Scientist: The site on this SmpA/OmlA domain-containing lipoprotein from Hydrogenophaga is a face of strands edged by loops, with greasy, polar and charged side chains intermixed. How does a helical binder cover the greasy ones and still satisfy the rest?

The target sequence is: MHPLFKRHFLALIASTLLLTACGGSDNEELHSKDLYGAYEVVTEGMSLTQLKTVIGTEPAGSRADGDDITIYTWVADEGSYLETTLHVNLQADYGVVGKTVLGPSGHKTASYL

The starting 66-residue minibinder is: GEIEIILLIIIMIRRKFYYYYYELQLEELRSKRGKNGEKLKRLLEIYFRFISSLNRIYFYFYKKIQ

Predicted structure:
Amino acid sequence: MHPLFKRHFLALIASTLLLTACGGSDNEELHSKDLYGAYEVVTEGMSLTQLKTVIGTEPAGSRADGDDITIYTWVADEGSYLETTLHVNLQADYGVVGKTVLGPSGHKTASYL
Amino acid sequence: GEIEIILLIIIMIRRKFYYYYYELQLEELRSKRGKNGEKLKRLLEIYFRFISSLNRIYFYFYKKIQ
């Protein structure tokens, strides 16, 4: 049974259901355990394409960190107690050089620089 | 009610601390020198002890609405 996500009930009505119905998968929402699991699987040198495959969704956002690194961010269980964030640092022409997960089950970080 | 508002405030405060924690980690990586690494580790431990306290307070109030 879906918990209905009462905090986000109105936000889900109009746009996300219609748009995601044609996406082919019902895994639009990430859960905290999925991001902790992804943290353990993400390894040095992975490409953005490999990251999207491992995590199962597009990142929620990205930003530059200097000239050569882009930080991609995934969020799970947004707005709830279980809200969890995964940050992955990608170096141009190399791939993953860092990863950080933050949430209610603890924090982990790794750097390969 | 009041209790639901308190639970939301705790989540928002926790989100702010996670954001600040991540920004501090990025600064440490960018410095590459690590000369303040021991102070940063102590600050991060204090932050995560505070987060643990917030989680305990969250569940205290959550139980009151059961």

Colleague: All structures and binding effects here are computed, not measured. Initially, the binder's first helix runs from the target loop carrying Y81, across L102 and H87, to R63 and D65. Its second helix meets target H107 and Y81. Each mutant alters the binder and is compared with the incumbent, the best design so far.

Scientist: Does Y22F/R42E/Y62E disrupt association with the target?

Colleague: Yes, association is predicted to suffer. Binder position 22 loses its hydroxyl but still rests against target I71, H87 and T100. Positions 42 and 62, on the second helix, have no lasting contact before or after, so the contacts leave the decline unexplained.

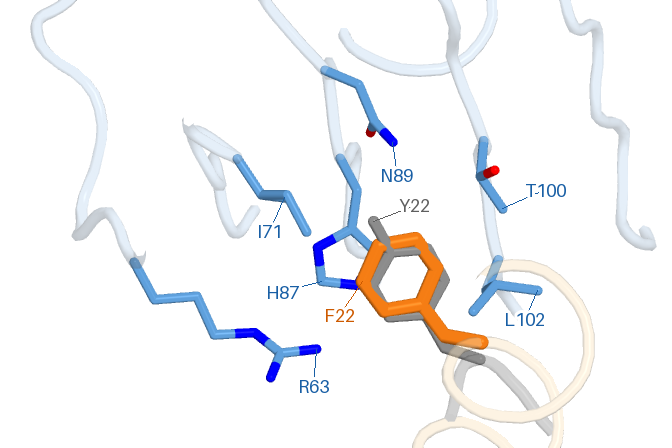
Y22F near target I71, H87 and T100, with the old side chain gray, the new one orange and target residues blue. These views use one predicted model apiece and draw its polar contacts as dashes; a bond that most other predictions lack is treated as absent in the text.

Scientist: Would L8K/Y22F/L29V compromise the binder's hold?

Colleague: Unlikely; the predicted hold tightens greatly, and this becomes the incumbent. The binder shifts, and V29 sits against target S111, which leucine only grazed. F22 keeps the same partners, while position 8 stays off the interface. Since Y22F also appears in the previous mutant, its companions probably make the difference, though none is isolated.

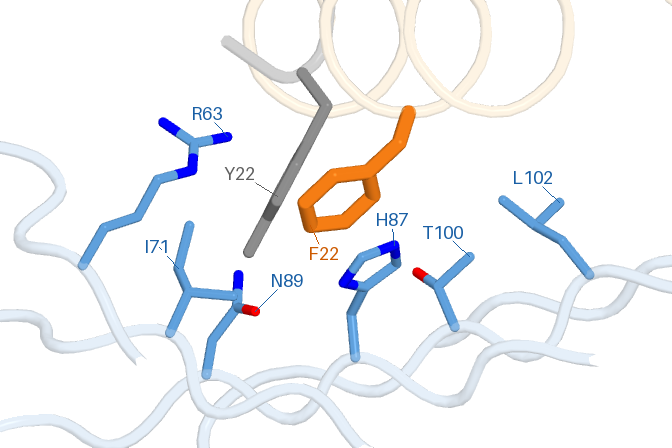
Y22F among target I71, H87, T100 and L102.

Scientist: R14E/K32L/R56S would impair recognition of the target. True?

Colleague: True, predicted recognition is badly impaired, with no reliable binding arrangement. In the incumbent, binder R14 lies against target Y81 and hydrogen-bonds to its backbone, whereas K32 only brushes target L113 and R56 has no steady partner. A glutamate beside that acidic loop is a plausible culprit.

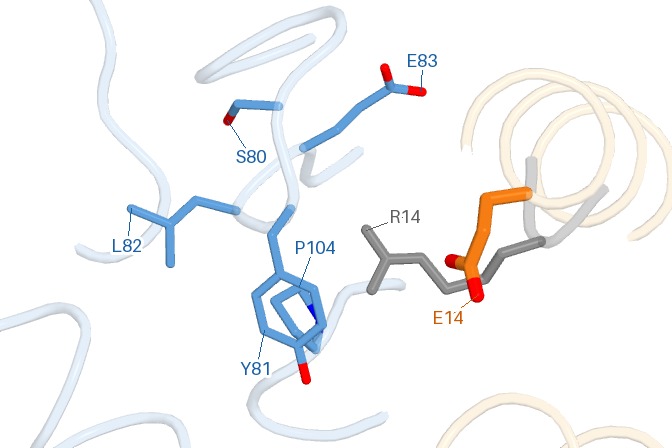
R14E near target Y81 and E83, with the mutant laid onto the incumbent's pose.

Scientist: How does F59E compare with the incumbent?

Colleague: It probably underperforms. Binder F59 has no persistent contact in the incumbent, while glutamate gains a hydrogen bond to target Y81 as the binder moves. That bond evidently isn't enough, perhaps because it brings negative charge toward the loop bearing target E78 and E83.

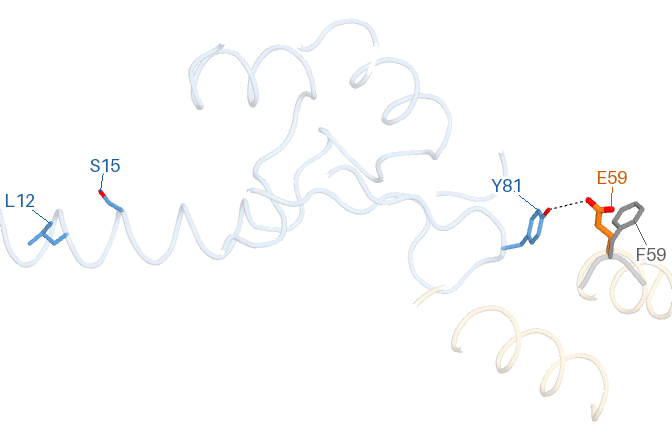
F59E with target Y81, L12 and S15.

Scientist: Is it correct that Y21E/F48W/Y58F outperforms the incumbent?

Colleague: Incorrect; it is predicted to do far worse, and its placement is uncertain. All three original rings touch the target: Y21 lies against L102 and H107 and hydrogen-bonds to the latter, F48 meets H107, and Y58 meets Y81. Putting a charge beside leucine or a larger ring beside histidine could each be costly.

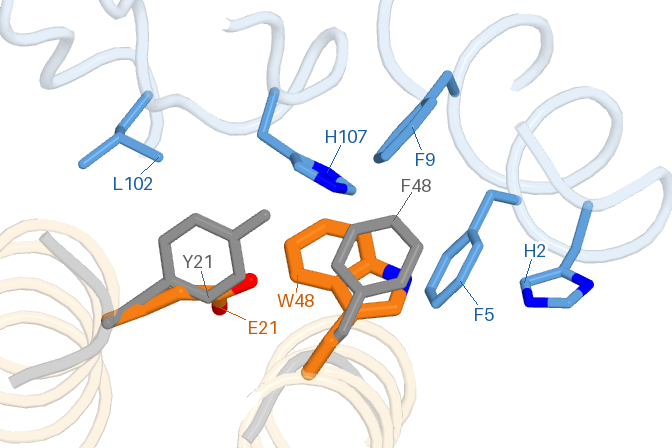
F48W and Y21E near target L102 and H107, overlaid on the incumbent's pose.

Scientist: Does Y18A/Y21F/Y62E reduce how well the binder holds on?

Colleague: Yes, the modelled hold drops sharply. A18 still touches target L102 but loses tyrosine's contact and backbone hydrogen bond with G103. F21 disengages from target L102 and H107, and position 62 remains uninvolved. The binder moves, bringing its L44 and Y47 onto that patch, apparently without making up for the two tyrosines.

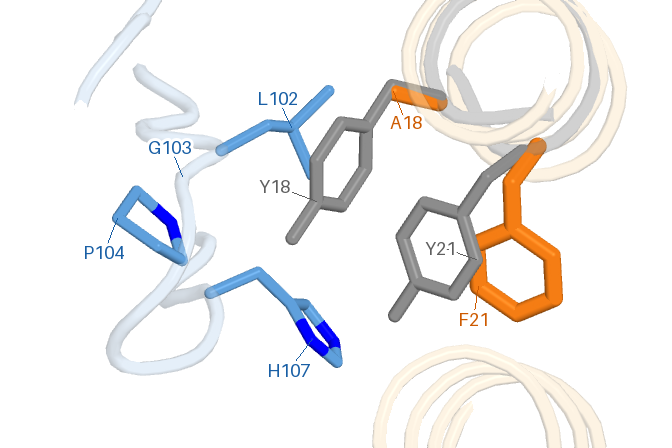
Y18A and Y21F beside target L102, G103 and H107.

Scientist: Does Y18K/Q25F/F48G disrupt association?

Colleague: Yes, severely, according to the prediction. In a shifted pose, K18 trades target G103 for a salt bridge with E83 and hydrogen bonds to its backbone and to T85. F25 lies along target T109 to S111 but cannot make glutamine's hydrogen bonds to T100 and T109. G48 scarcely reaches target H107. The new polar contacts may be poor compensation for those bonds and two lost rings.

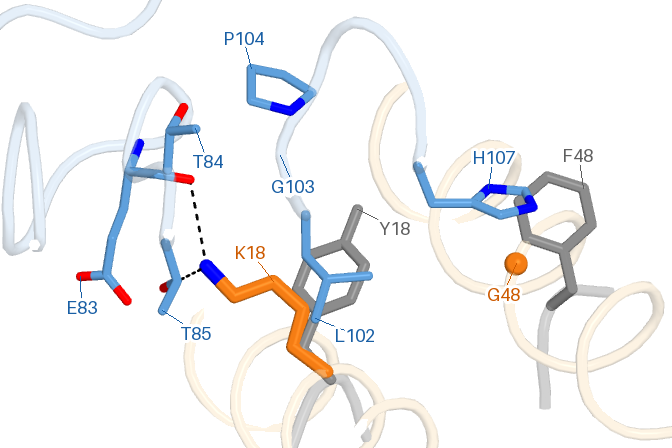
Y18K and F48G with target E83, T85, L102 and H107.

Scientist: Would R14V/Y18I/F48Y compromise the hold?

Colleague: Yes, likely by a wide margin, and no dependable complex emerges. Valine and isoleucine side chains cannot form the hydrogen bonds that binder R14 and Y18 make to the backbone of target Y81 and G103. F48Y also adds a hydroxyl near target H107, so the blame can't be divided.

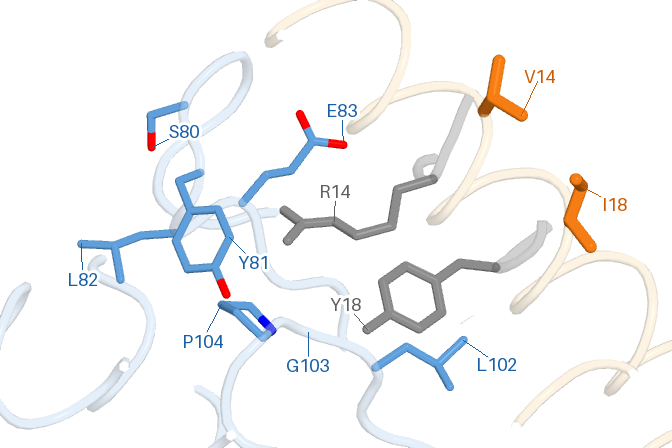
Y18I and R14V near target Y81, L102 and G103, superposed on the incumbent's pose.

Scientist: R14M/F48N/Y58F would impair recognition. True?

Colleague: True, a large loss is predicted, with the binder's position unresolved. Methionine offers much of arginine's length but no hydrogen-bond donor for the backbone of target Y81. Asparagine removes the ring against target H107, and F58 lacks a hydroxyl beside Y81. Any of these could contribute.

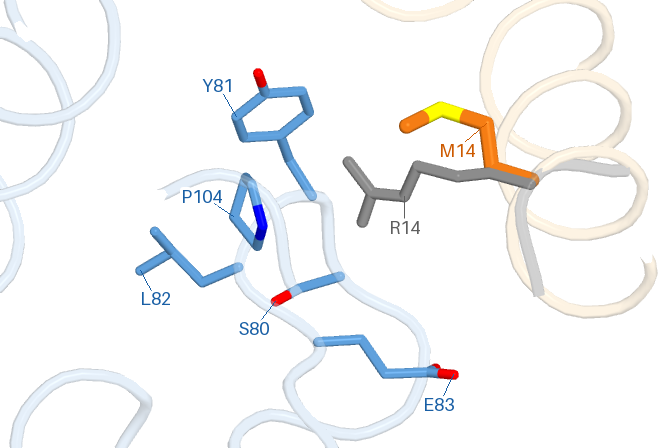
R14M by target S80, Y81 and E83, shown in the incumbent's pose.

Scientist: How does R14Y/Q25R/F59A measure up against the incumbent?

Colleague: It probably falls far short, and the docking can't be trusted. Tyrosine removes the positive charge next to target Y81, and arginine puts a long, charged group where binder Q25 bonds to target T100 and T109. F59 has no stable contact to lose. These replacements of R14 all fare badly, though always alongside other mutations.

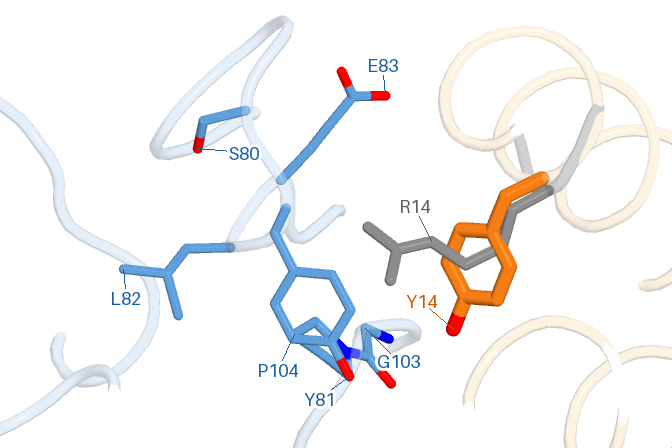
R14Y near target Y81, E83 and P104, with the mutant placed in the incumbent's pose.

Scientist: Is it correct that L26A outperforms the incumbent?

Colleague: Correct; it is predicted to bind better and becomes the incumbent. Binder L26 presses on target I71, whereas alanine only skims I71, R63, D65 and N89. Less bulk may let the first helix settle differently. Binder R14 gains a bond to the target's S80 backbone, Y18 switches its backbone bond from G103 to E83, and Y21 reaches T100. In exchange, binder I11 eases off target Y81 and F22 leaves I71.

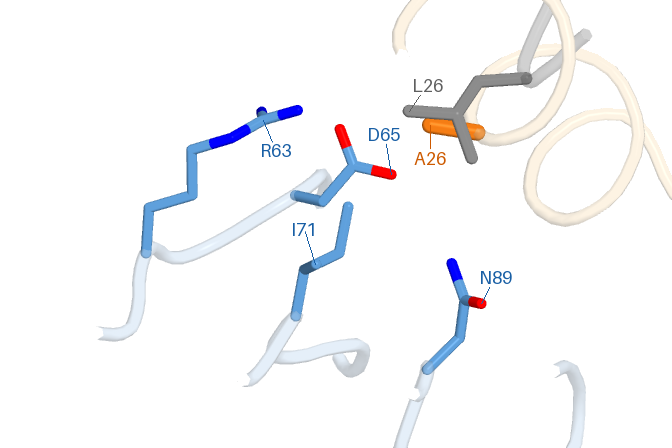
L26A facing target R63, D65, I71 and N89.

Scientist: Does I5E/G37K/F59K weaken the binder's hold?

Colleague: No, the computed hold becomes firmer, and this is the new incumbent. K37 gives the second helix a hydrogen bond to target S111, where glycine had no contact. K59 lies against target Y81, as F59 does after L26A, and its charge may suit that acidic loop. Position 5 stays clear of the target. Binder Q25 and E28 also gain bonds to target N89 and S111, but no single mutation can claim the improvement.

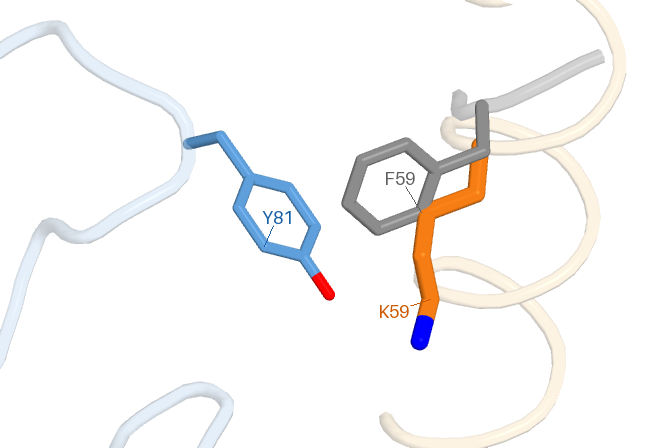
F59K beside target Y81.

Scientist: Does I11K disrupt association?

Colleague: Yes, predicted association is much weaker. Binder I11 only brushes target S80 and Y81, and lysine just grazes G79. The larger change is nearby: binder R14 loses its contact and backbone bond with target Y81, forming a salt bridge with E83 instead. Binder I51 also leaves target L102. I infer that a lightly touching residue can matter by keeping its neighbors in place.

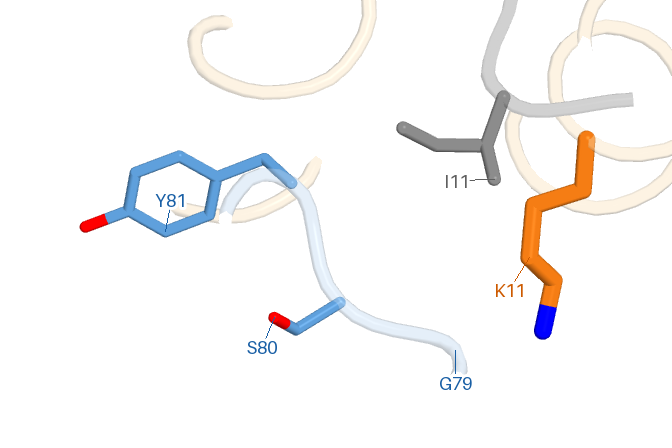
I11K next to target G79, S80 and Y81.

Scientist: Would F22W/E45Q/Y58N compromise the hold?

Colleague: Yes, probably severely. Binder F22 sits among target T85, H87, T100 and L102. Tryptophan keeps only H87 of these and lies toward R63 and I71, suggesting it is too large for that spot. Q45 loses glutamate's hydrogen bond to target H107, while N58 still touches Y81. Again, binder R14 leaves target Y81 for E83.

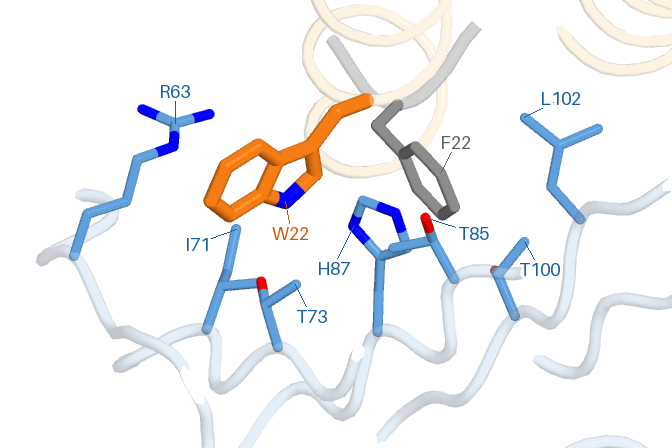
F22W among target R63, I71, T85, H87, T100 and L102.

Scientist: Y18F/F22L/F48Y would impair recognition. True?

Colleague: True, modelled recognition is greatly impaired, and the binder shifts. F18 still covers target L102 but has no hydroxyl for the E83 backbone. L22 retains only target H87, and Y48 keeps G106 and H107 but loses L102. Each mutation looks conservative, yet together they seem to strip the center of the interface.

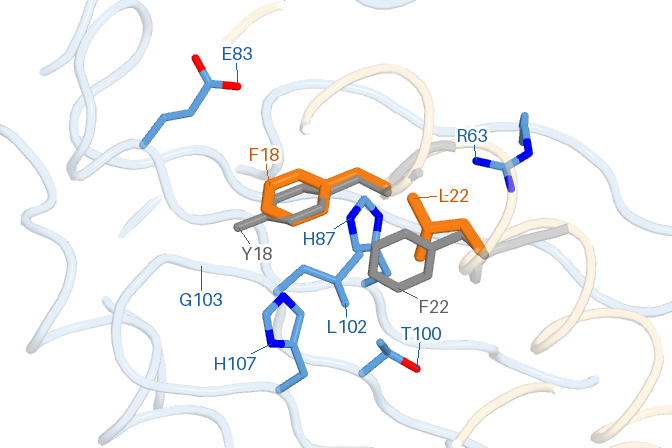
F22L and Y18F near target E83, H87 and L102, with the incumbent laid onto the new pose.

Scientist: How does F22H/E28L/E45D compare with the incumbent?

Colleague: It probably matches it, so the incumbent stays. H22 keeps target T85, H87 and L102 and adds a hydrogen bond to T85, though it loses T100. D45 preserves the bond to target H107, while L28 gives up the one to S111. A flat ring of modest size seems acceptable at position 22, although gains and losses may be canceling.

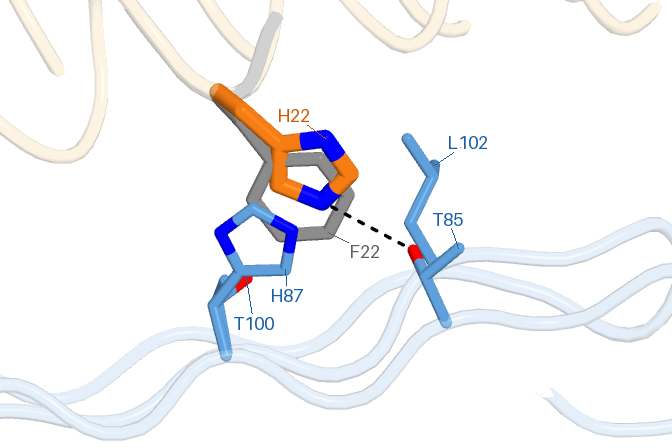
F22H with target T85, H87, T100 and L102, the incumbent superposed on the new pose.

Scientist: Is it correct that F22L/F48Y/I51A outperforms the incumbent?

Colleague: Incorrect; it is expected to bind far less well. L22 loses target T85, Y48 keeps only G106, and A51 no longer reaches L102. Binder Y21 also loses its bond to target H107. Thinner coverage of target L102 and H107 is a plausible cause.

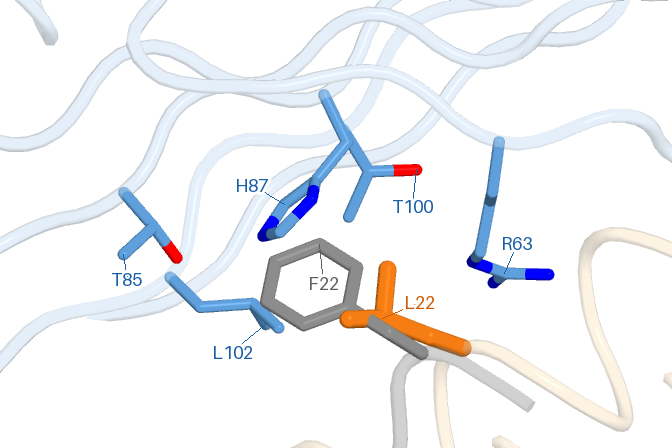
F22L among target T85, H87, T100 and L102.

Scientist: Does R15K/A26Q/F48G reduce the hold?

Colleague: Yes, the predicted hold is greatly reduced. K15 forms salt bridges with both target E78 and E83, where arginine reaches only E83, and Q26 hydrogen-bonds to target N89. But G48 abandons target L102 and G106 and hardly meets H107, while binder F22 slips off T85 and L102. The missing ring, renewed bulk at 26, or both may outweigh the polar gains.

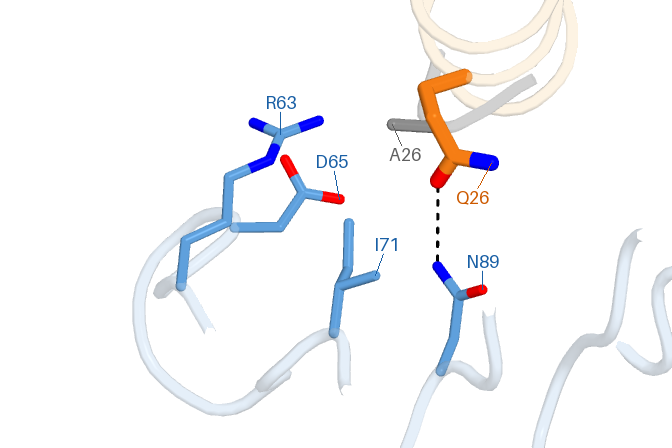
A26Q facing target R63, D65, I71 and N89.

Scientist: Which design stands best overall?

Colleague: The one carrying I5E/L8K/Y22F/L26A/L29V/G37K/F59K, predicted to bind far better than the start.

Its sequence is: GEIEEILKIIIMIRRKFYYYYFELQAEEVRSKRGKNKEKLKRLLEIYFRFISSLNRIYKYFYKKIQ

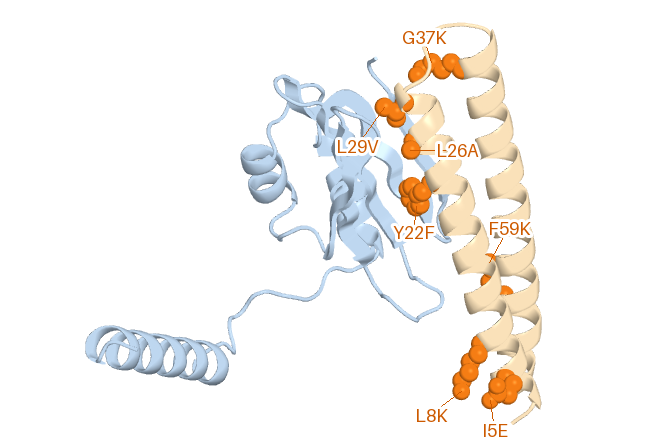
The whole final complex, with the target pale blue, the binder pale orange and side chains that differ from the start as orange spheres.

Scientist: What does this target want from a binder?

Colleague: The predictions favor an aromatic center over target L102, with polar anchors around it. On the binder, that means tyrosines at 18 and 21, hydrogen-bonding to the target's E83 backbone and H107, and phenylalanine at 48, supported by I51. Position 22 suits phenylalanine, or perhaps histidine, against target T85 and H87.

At the target's Y81 loop, they favor binder R14 bonding to the backbone, I11 beside it, R15 paired with E83, and N55, Y58 and K59 against Y81. Across the strands, they favor a small residue at 26, valine at 29, Q25 bonding to target N89 and T100, and E23 and R30 paired with target R63 and D65. Binder K37 and E45 add bonds to target S111 and H107.

The clearest things to avoid are lysine at 11 and glutamate at 59, each unfavorable alone. Replacing R14, Y18, Y21 or F48, or putting leucine or tryptophan at 22, also looks risky, though that evidence comes from combined mutations. In these predictions, an extra salt bridge or hydrogen bond does not rescue a mutant that loosens the aromatic center or the grip on target Y81.